# Mutating a nanobody against a MarR family transcription regulator

Target, a MarR family transcription regulator: MTKTTDLSELPPSAKYVYHVLANEDDGQLTRSELIEETDLPERTIDEALDTLKNRDYVLTSRKSGDLRQVVCSIRDHPDT

Starting nanobody, numbered sequentially: EVQLVESGGGLVQAGGSLRLSCVASGITISGILLAWYRQPPGNERDWVATIHRSRTLYADSVKGRFTVSRDNAKNTLYLQMNSLEPEDTATYYCWDDFNKIWGQGTLVTVSS

A model of the two together, with the target as the first chain:
Amino acid sequence: MTKTTDLSELPPSAKYVYHVLANEDDGQLTRSELIEETDLPERTIDEALDTLKNRDYVLTSRKSGDLRQVVCSIRDHPDT
Amino acid sequence: EVQLVESGGGLVQAGGSLRLSCVASGITISGILLAWYRQPPGNERDWVATIHRSRTLYADSVKGRFTVSRDNAKNTLYLQMNSLEPEDTATYYCWDDFNKIWGQGTLVTVSS
């Protein structure tokens, strides 16, 4: 078994954000949707995303058709 | 000042139940992400459960046995622990993710 879903060492906010993304059908939400969905402070979301990106759990990219939006995606999600 | 105080720990036989409380002062808990951790003797702290609003998340080792909840009117976080096993023996801590503050811990000992 690989370690792709082992979140044991992550801070609680990073675990929570990952969980929210993983429950999406395509494993993706924009940063704005993530803030709205979790109702966590923006700084908490940014810290969680930085942790998840540095550990290779999540990727971020600009949204096609609206480059002001950032899309947060679970790395290696089946639909991506 | 912000403080978290855990209570409800004690000695319980395997298969038993215990409810832990974490009372917060100096902050209102209703809108913040809260978590339970535990530290088995001689080991590092392990994550147990997280709650934010109506959403809860559990470590695999406790799913189906532990339930995290809160009572906003009492400014208190709870951990209901059922079907306790000797491996659940640990000091249990609550964690305030907003202020980055630990409680002082409450010891749970599960005897076989």

All structures and binding outcomes here came from computational prediction, not from measurement.

## Design 1: T50Y+R55P+D97Q

The starting nanobody was the first template. Its Arg55, in CDR2, lay against target Tyr16 and formed a salt bridge with Glu37. Thr50 (CDR2) grazed target Pro12 and Tyr16, and Asp97 (CDR3) grazed Pro12, Ser13 and Thr44. The combination was predicted to be damaging and gave no reliable complex. Proline may have strained the loop, but no mutation could be singled out.

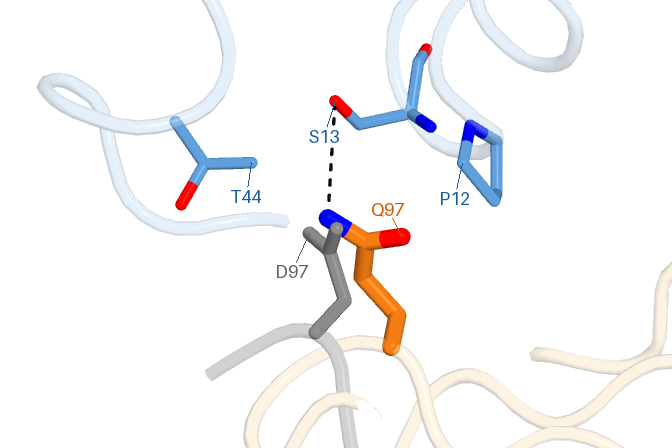
D97Q near target Pro12, Ser13 and Thr44, with the old side chain gray, the new one orange and target residues blue. Here and below, any dashes link polar atoms that lie close in one sampled model; the discussion ignores those that don't recur across predictions.

## Design 2: L33F+L57I+K100D

Binder Leu33 (CDR1) touched target Pro12, Ser13, Tyr16 and Leu40, while Leu57 (CDR2) rested on Lys15, Tyr16 and His19. Lys100 (CDR3) only brushed target Glu47. Together these mutations were predicted to be damaging. With no dependable pose, the effects of reshaping the leucines and reversing a charge could not be separated.

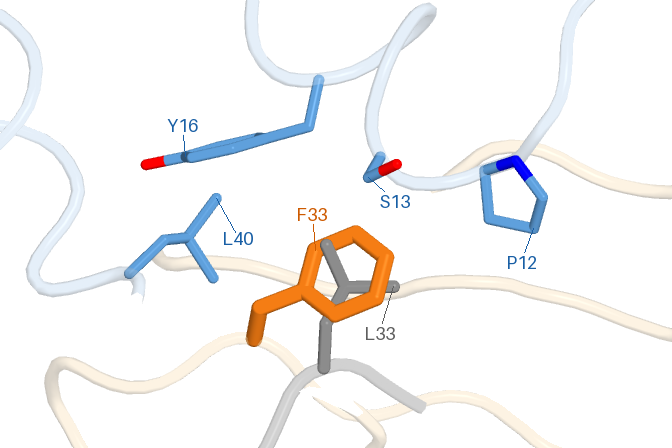
L33F beside target Pro12, Ser13, Tyr16 and Leu40.

## Design 3: A35I+T50L+H52K

Binder Ala35 (CDR1) touched target Pro12, with Thr50 close by. His52 (CDR2) leaned on target Tyr16 and Leu40 and hydrogen-bonded to the backbone of Thr38 and Asp39. The prediction was damaging, and the placement became uncertain. Larger side chains may have crowded Pro12, or lysine may have replaced the ring poorly.

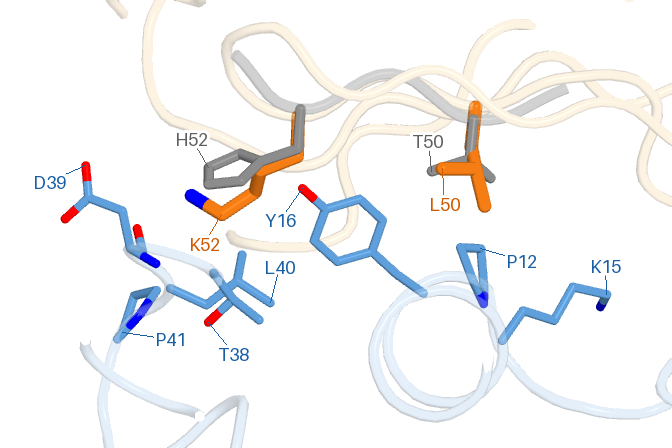
H52K and T50L laid onto the template's pose, near target Pro12, Tyr16 and Leu40.

## Design 4: H52F

Here binder His52 alone changed, exchanging its hydrogen-bonding ring for a nonpolar one. This was predicted to be advantageous, and the design became the template.

Phe52 contacted target Tyr16, Asp39 and Leu40, and its backbone hydrogen-bonded to Tyr16. Binder Thr50 and Asp97 settled against Pro12 and binder Phe98 reached Leu40, while Leu33 lost Tyr16 and Leu40. Covering the greasy Tyr16 and Leu40 surface probably outweighed the histidine's lost hydrogen bonds.

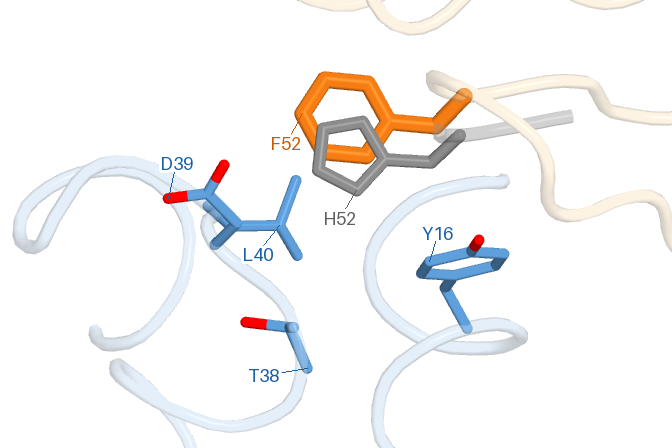
H52F among target Tyr16, Thr38, Asp39 and Leu40.

## Design 5: L33F

Binder Leu33 now touched just Pro12 and Ser13 of the target. Phenylalanine was predicted to be severely damaging, leaving no trustworthy pose. The ring may have lacked room among this template's neighboring side chains.

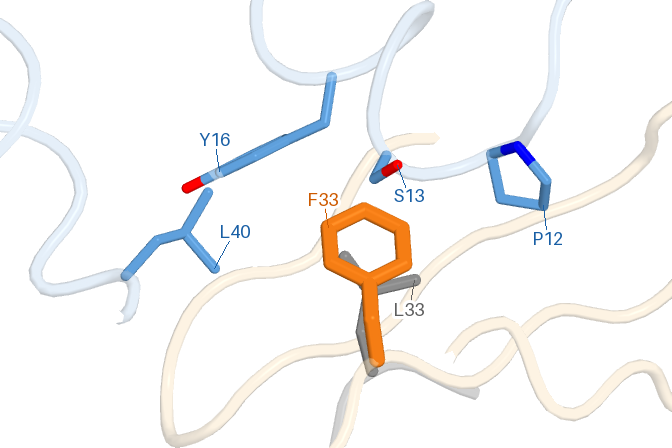
L33F with target Pro12, Ser13, Tyr16 and Leu40.

## Design 6: L57D

Binder Leu57 covered target Lys15, Tyr16 and His19. Aspartate proved highly damaging in the prediction, and no clear complex emerged. Although Lys15 offered an opposite charge, this spot probably needed a nonpolar partner for the lysine's hydrocarbon stem.

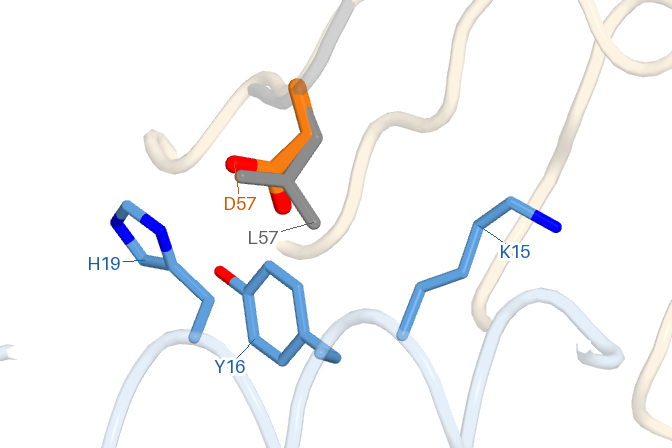
L57D laid onto the template's pose, by target Lys15, Tyr16 and His19.

## Design 7: F52L

Binder Phe52 sat against target Tyr16, Asp39 and Leu40. The swap to leucine was predicted to be very damaging, with no settled binding mode. Without compensation elsewhere, the smaller side chain presumably covered too little of that surface.

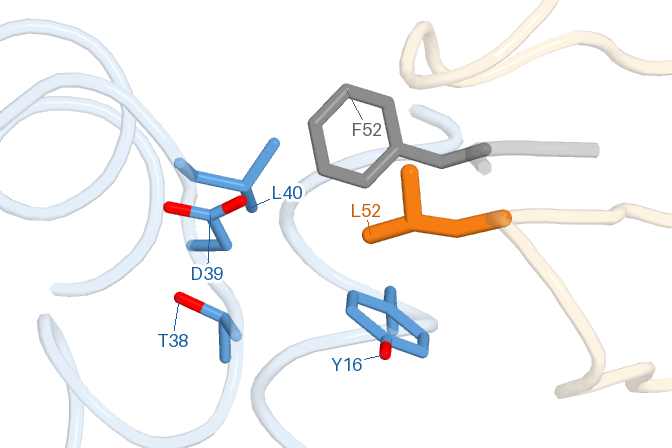
F52L near target Tyr16, Thr38, Asp39 and Leu40.

## Design 8: L33E

This mutation put an acid where binder Leu33 met target Pro12 and Ser13. A strongly damaging effect was predicted, and the pose was unreliable. Burying a charge against proline was a likely cost.

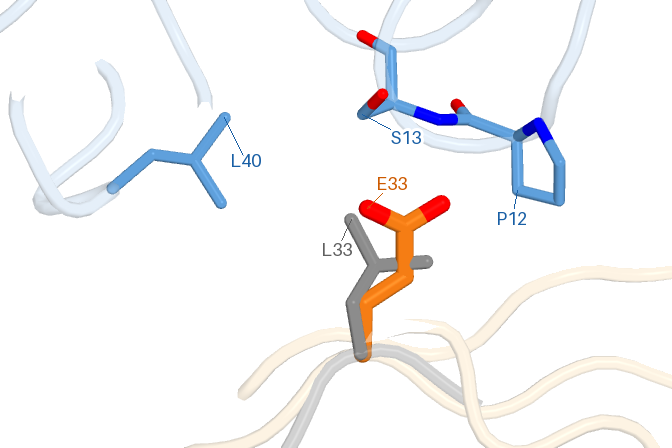
L33E laid onto the template's pose, beside target Pro12, Ser13 and Leu40.

## Design 9: R55G

In this template, binder Arg55 lay on target Tyr16 and hydrogen-bonded to the Glu37 backbone. Glycine was predicted to be damaging and yielded no convincing pose. Removing the side chain probably uncovered Tyr16 and loosened the loop.

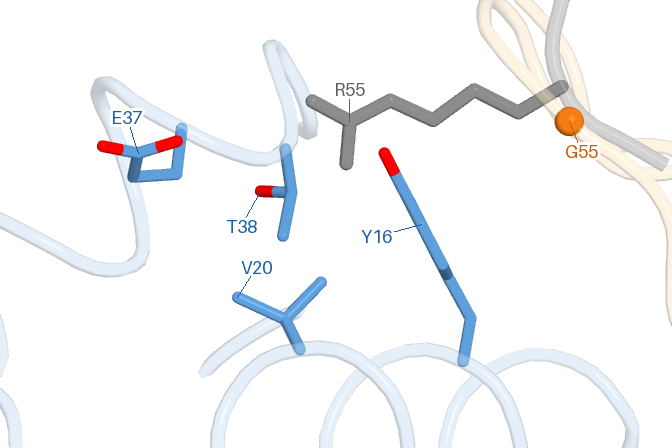
R55G near target Tyr16, Val20, Glu37 and Thr38.

## Design 10: F52L+L57S+D97M

Binder Phe52 and Leu57 both contacted target Tyr16, while Asp97 touched Pro12 and hydrogen-bonded to Ser13. The set was predicted to be severely damaging. No firm pose remained, plausibly because nonpolar coverage and a hydrogen bond were removed together. F52L alone had already done comparable harm.

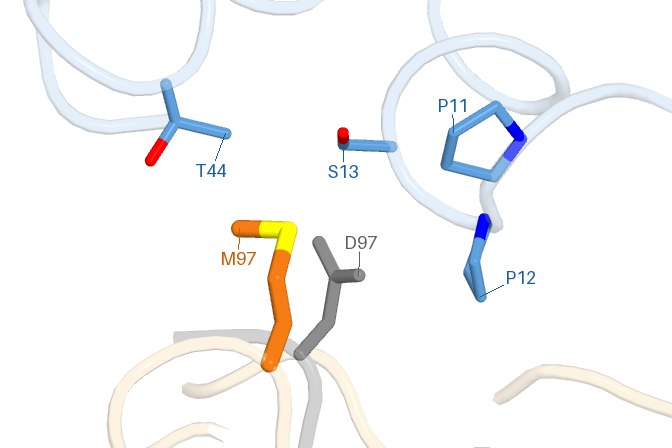
D97M laid onto the template's pose, by target Pro11, Pro12, Ser13 and Thr44.

## Design 11: L57P

Proline replaced binder Leu57, the partner of target Lys15, Tyr16 and His19. The predicted result was highly damaging, without a credible complex. Proline has less reach than leucine and may also have distorted the backbone.

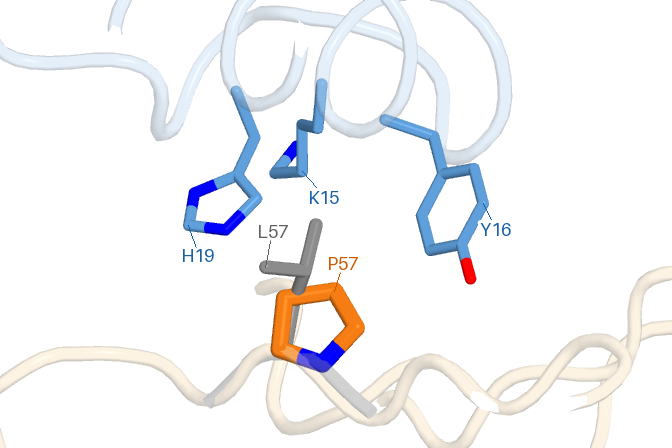
L57P laid onto the template's pose, facing target Lys15, Tyr16 and His19.

## Design 12: F52L+R53Y+R55W

In CDR2, binder Phe52 and Arg55 shared target Tyr16, and Arg53 formed a salt bridge with target Asp39. These mutations were predicted to be tolerated, performing about like the template, which was kept.

Leu52 still touched target Tyr16 and Leu40, but Tyr53 only skimmed Thr38 and Asp39. Trp55 spread over target Lys15, Tyr16 and His19, hydrogen-bonding to the histidine. Binder Ala35, Leu57 and Phe98 lost Pro12, Tyr16 and Leu40, respectively. The large ring at 55 may have offset F52L, though it was not tested alone.

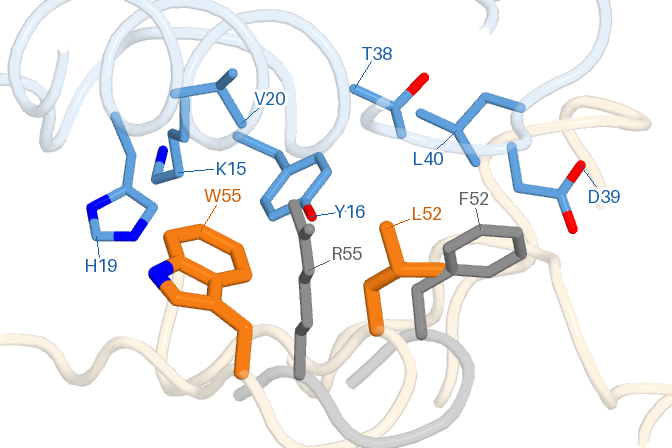
R55W and F52L with target Lys15, Tyr16, His19 and Leu40.

## Design 13: R55F

Binder Arg55, which touched target Tyr16 and the Glu37 backbone, became phenylalanine. The mutation was predicted to be advantageous, giving a new template with H52F+R55F.

Phe55 gave up the hydrogen bond and lay across target Tyr16 and His19. Binder Leu33 regained Tyr16 as Leu57 lost it. An aromatic face seemingly suited these helix side chains better than a flexible, charged one.

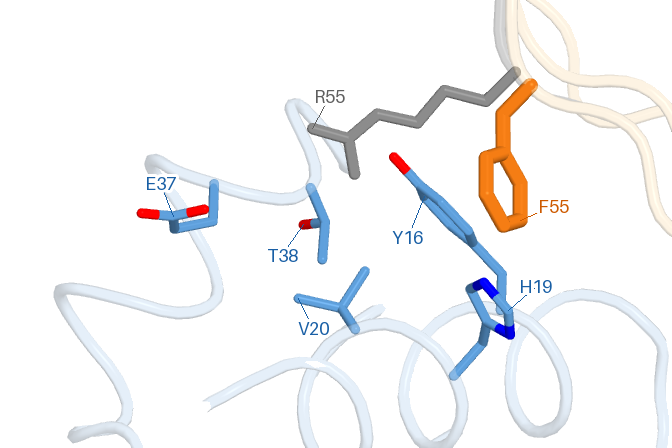
R55F beside target Tyr16, His19 and Glu37.

## Design 14: A35F+F52R+F55H

Binder Ala35 touched target Pro12, Phe52 met Tyr16, Asp39 and Leu40, and Phe55 covered Tyr16 and His19. Mutating them together was predicted to be very damaging, and no pose could be trusted. Crowding at Pro12 and more polar side chains around Tyr16 were both plausible causes.

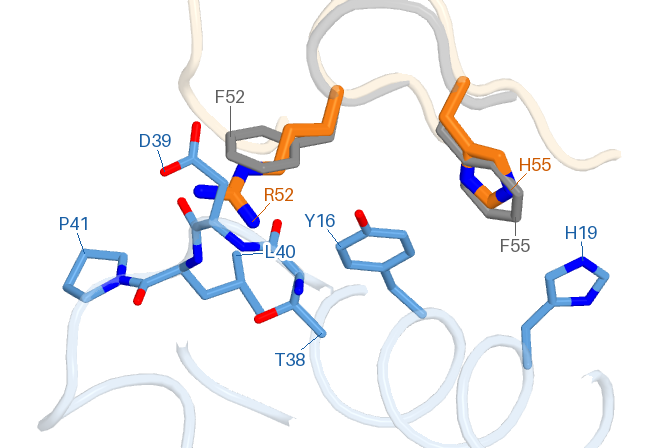
F52R and F55H laid onto the template's pose, around target Tyr16, His19 and Leu40.

## Design 15: L33F+D97E+F98S

Binder Leu33 touched target Pro12, Ser13 and Tyr16. In CDR3, Asp97 contacted Pro12 and hydrogen-bonded to the side chain and backbone of Ser13, while Phe98 rested on Leu40, Pro41 and Thr44. This combination was predicted to be advantageous and became the template.

Phe33 extended to target Leu40, Glu97 kept the hydrogen bonds while also packing against Ser13, and Ser98 made no lasting contact. Binder Trp47 gained target Ser8, Phe55 gained Lys15, and Arg53 hydrogen-bonded to the Thr38 backbone. Binder Ala35 and Tyr37 left Pro12, and Phe52 left Asp39.

L33F had been damaging in design 5, so context evidently mattered. Shrinking Phe98 may have freed room near Leu40, but D97E or the inherited R55F could also have contributed.

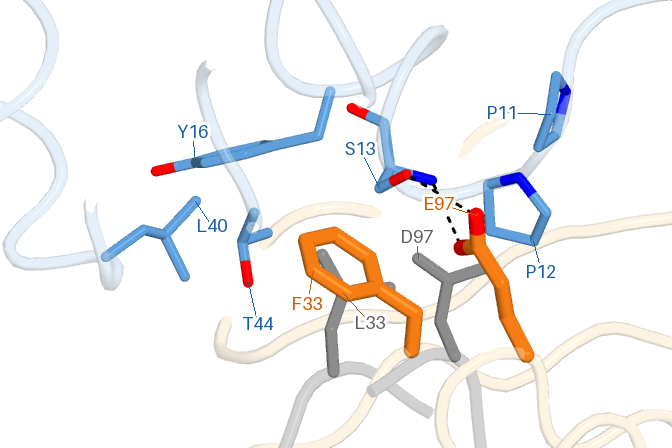
L33F and D97E with target Pro12, Ser13, Tyr16 and Leu40.

## Design 16: F52L+R53T+F55L

Binder Phe52 touched target Tyr16 and Leu40, Arg53 bonded to the Thr38 backbone, and Phe55 spanned Lys15, Tyr16 and His19. Severe damage was predicted, with no well-defined complex. Unlike design 12, this left no ring at 55 that might make up for Leu52, although R53T could share the blame.

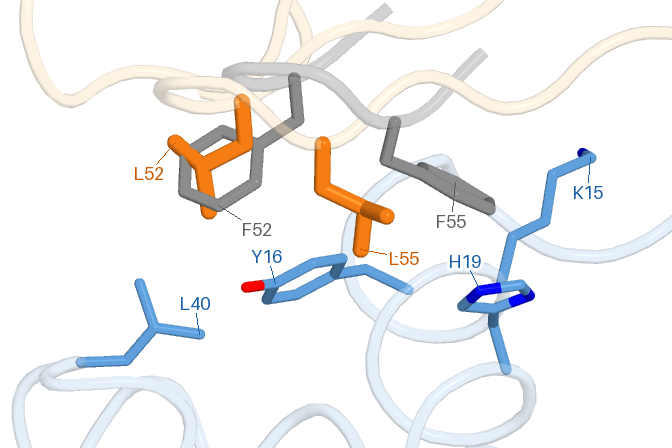
F55L and F52L near target Lys15, Tyr16, His19 and Leu40.

## The final design and what the target wants

Design 15 was the best overall, carrying L33F+H52F+R55F+D97E+F98S. Its predicted binding was far better than the start's, with moderate confidence in the interface.

Final nanobody: EVQLVESGGGLVQAGGSLRLSCVASGITISGIFLAWYRQPPGNERDWVATIFRSFTLYADSVKGRFTVSRDNAKNTLYLQMNSLEPEDTATYYCWDESNKIWGQGTLVTVSS

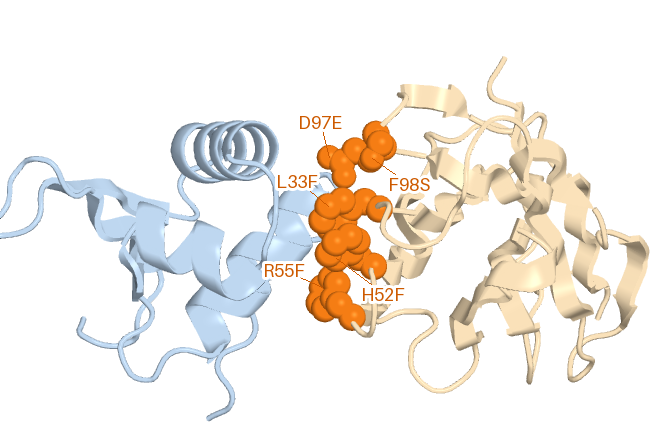
The final complex, with the target pale blue, the binder pale orange and the mutated side chains as orange spheres.

The predictions favored aromatic coverage of the target helix bearing Pro12, Lys15, Tyr16 and His19, and of nearby Leu40. Phenylalanines at binder positions 52 and 55 had the clearest support, since each helped as a single mutation. Phe33 joined them around Tyr16, but was favored only alongside Phe55, Glu97 and Ser98.

Binder Leu57 and framework Trp47 covered target Lys15, while Thr50 and Trp95 met Pro12. Polar contacts came from an acid at binder position 97, bonding to target Ser13, and from Arg53, bonding to the Thr38 backbone.

The predictions argued against glutamate at binder position 33, aspartate or proline at 57, glycine at 55, and leucine at 52 on its own. Larger residues at 35 and 50 appeared only in damaging combinations, so the evidence against them was weaker.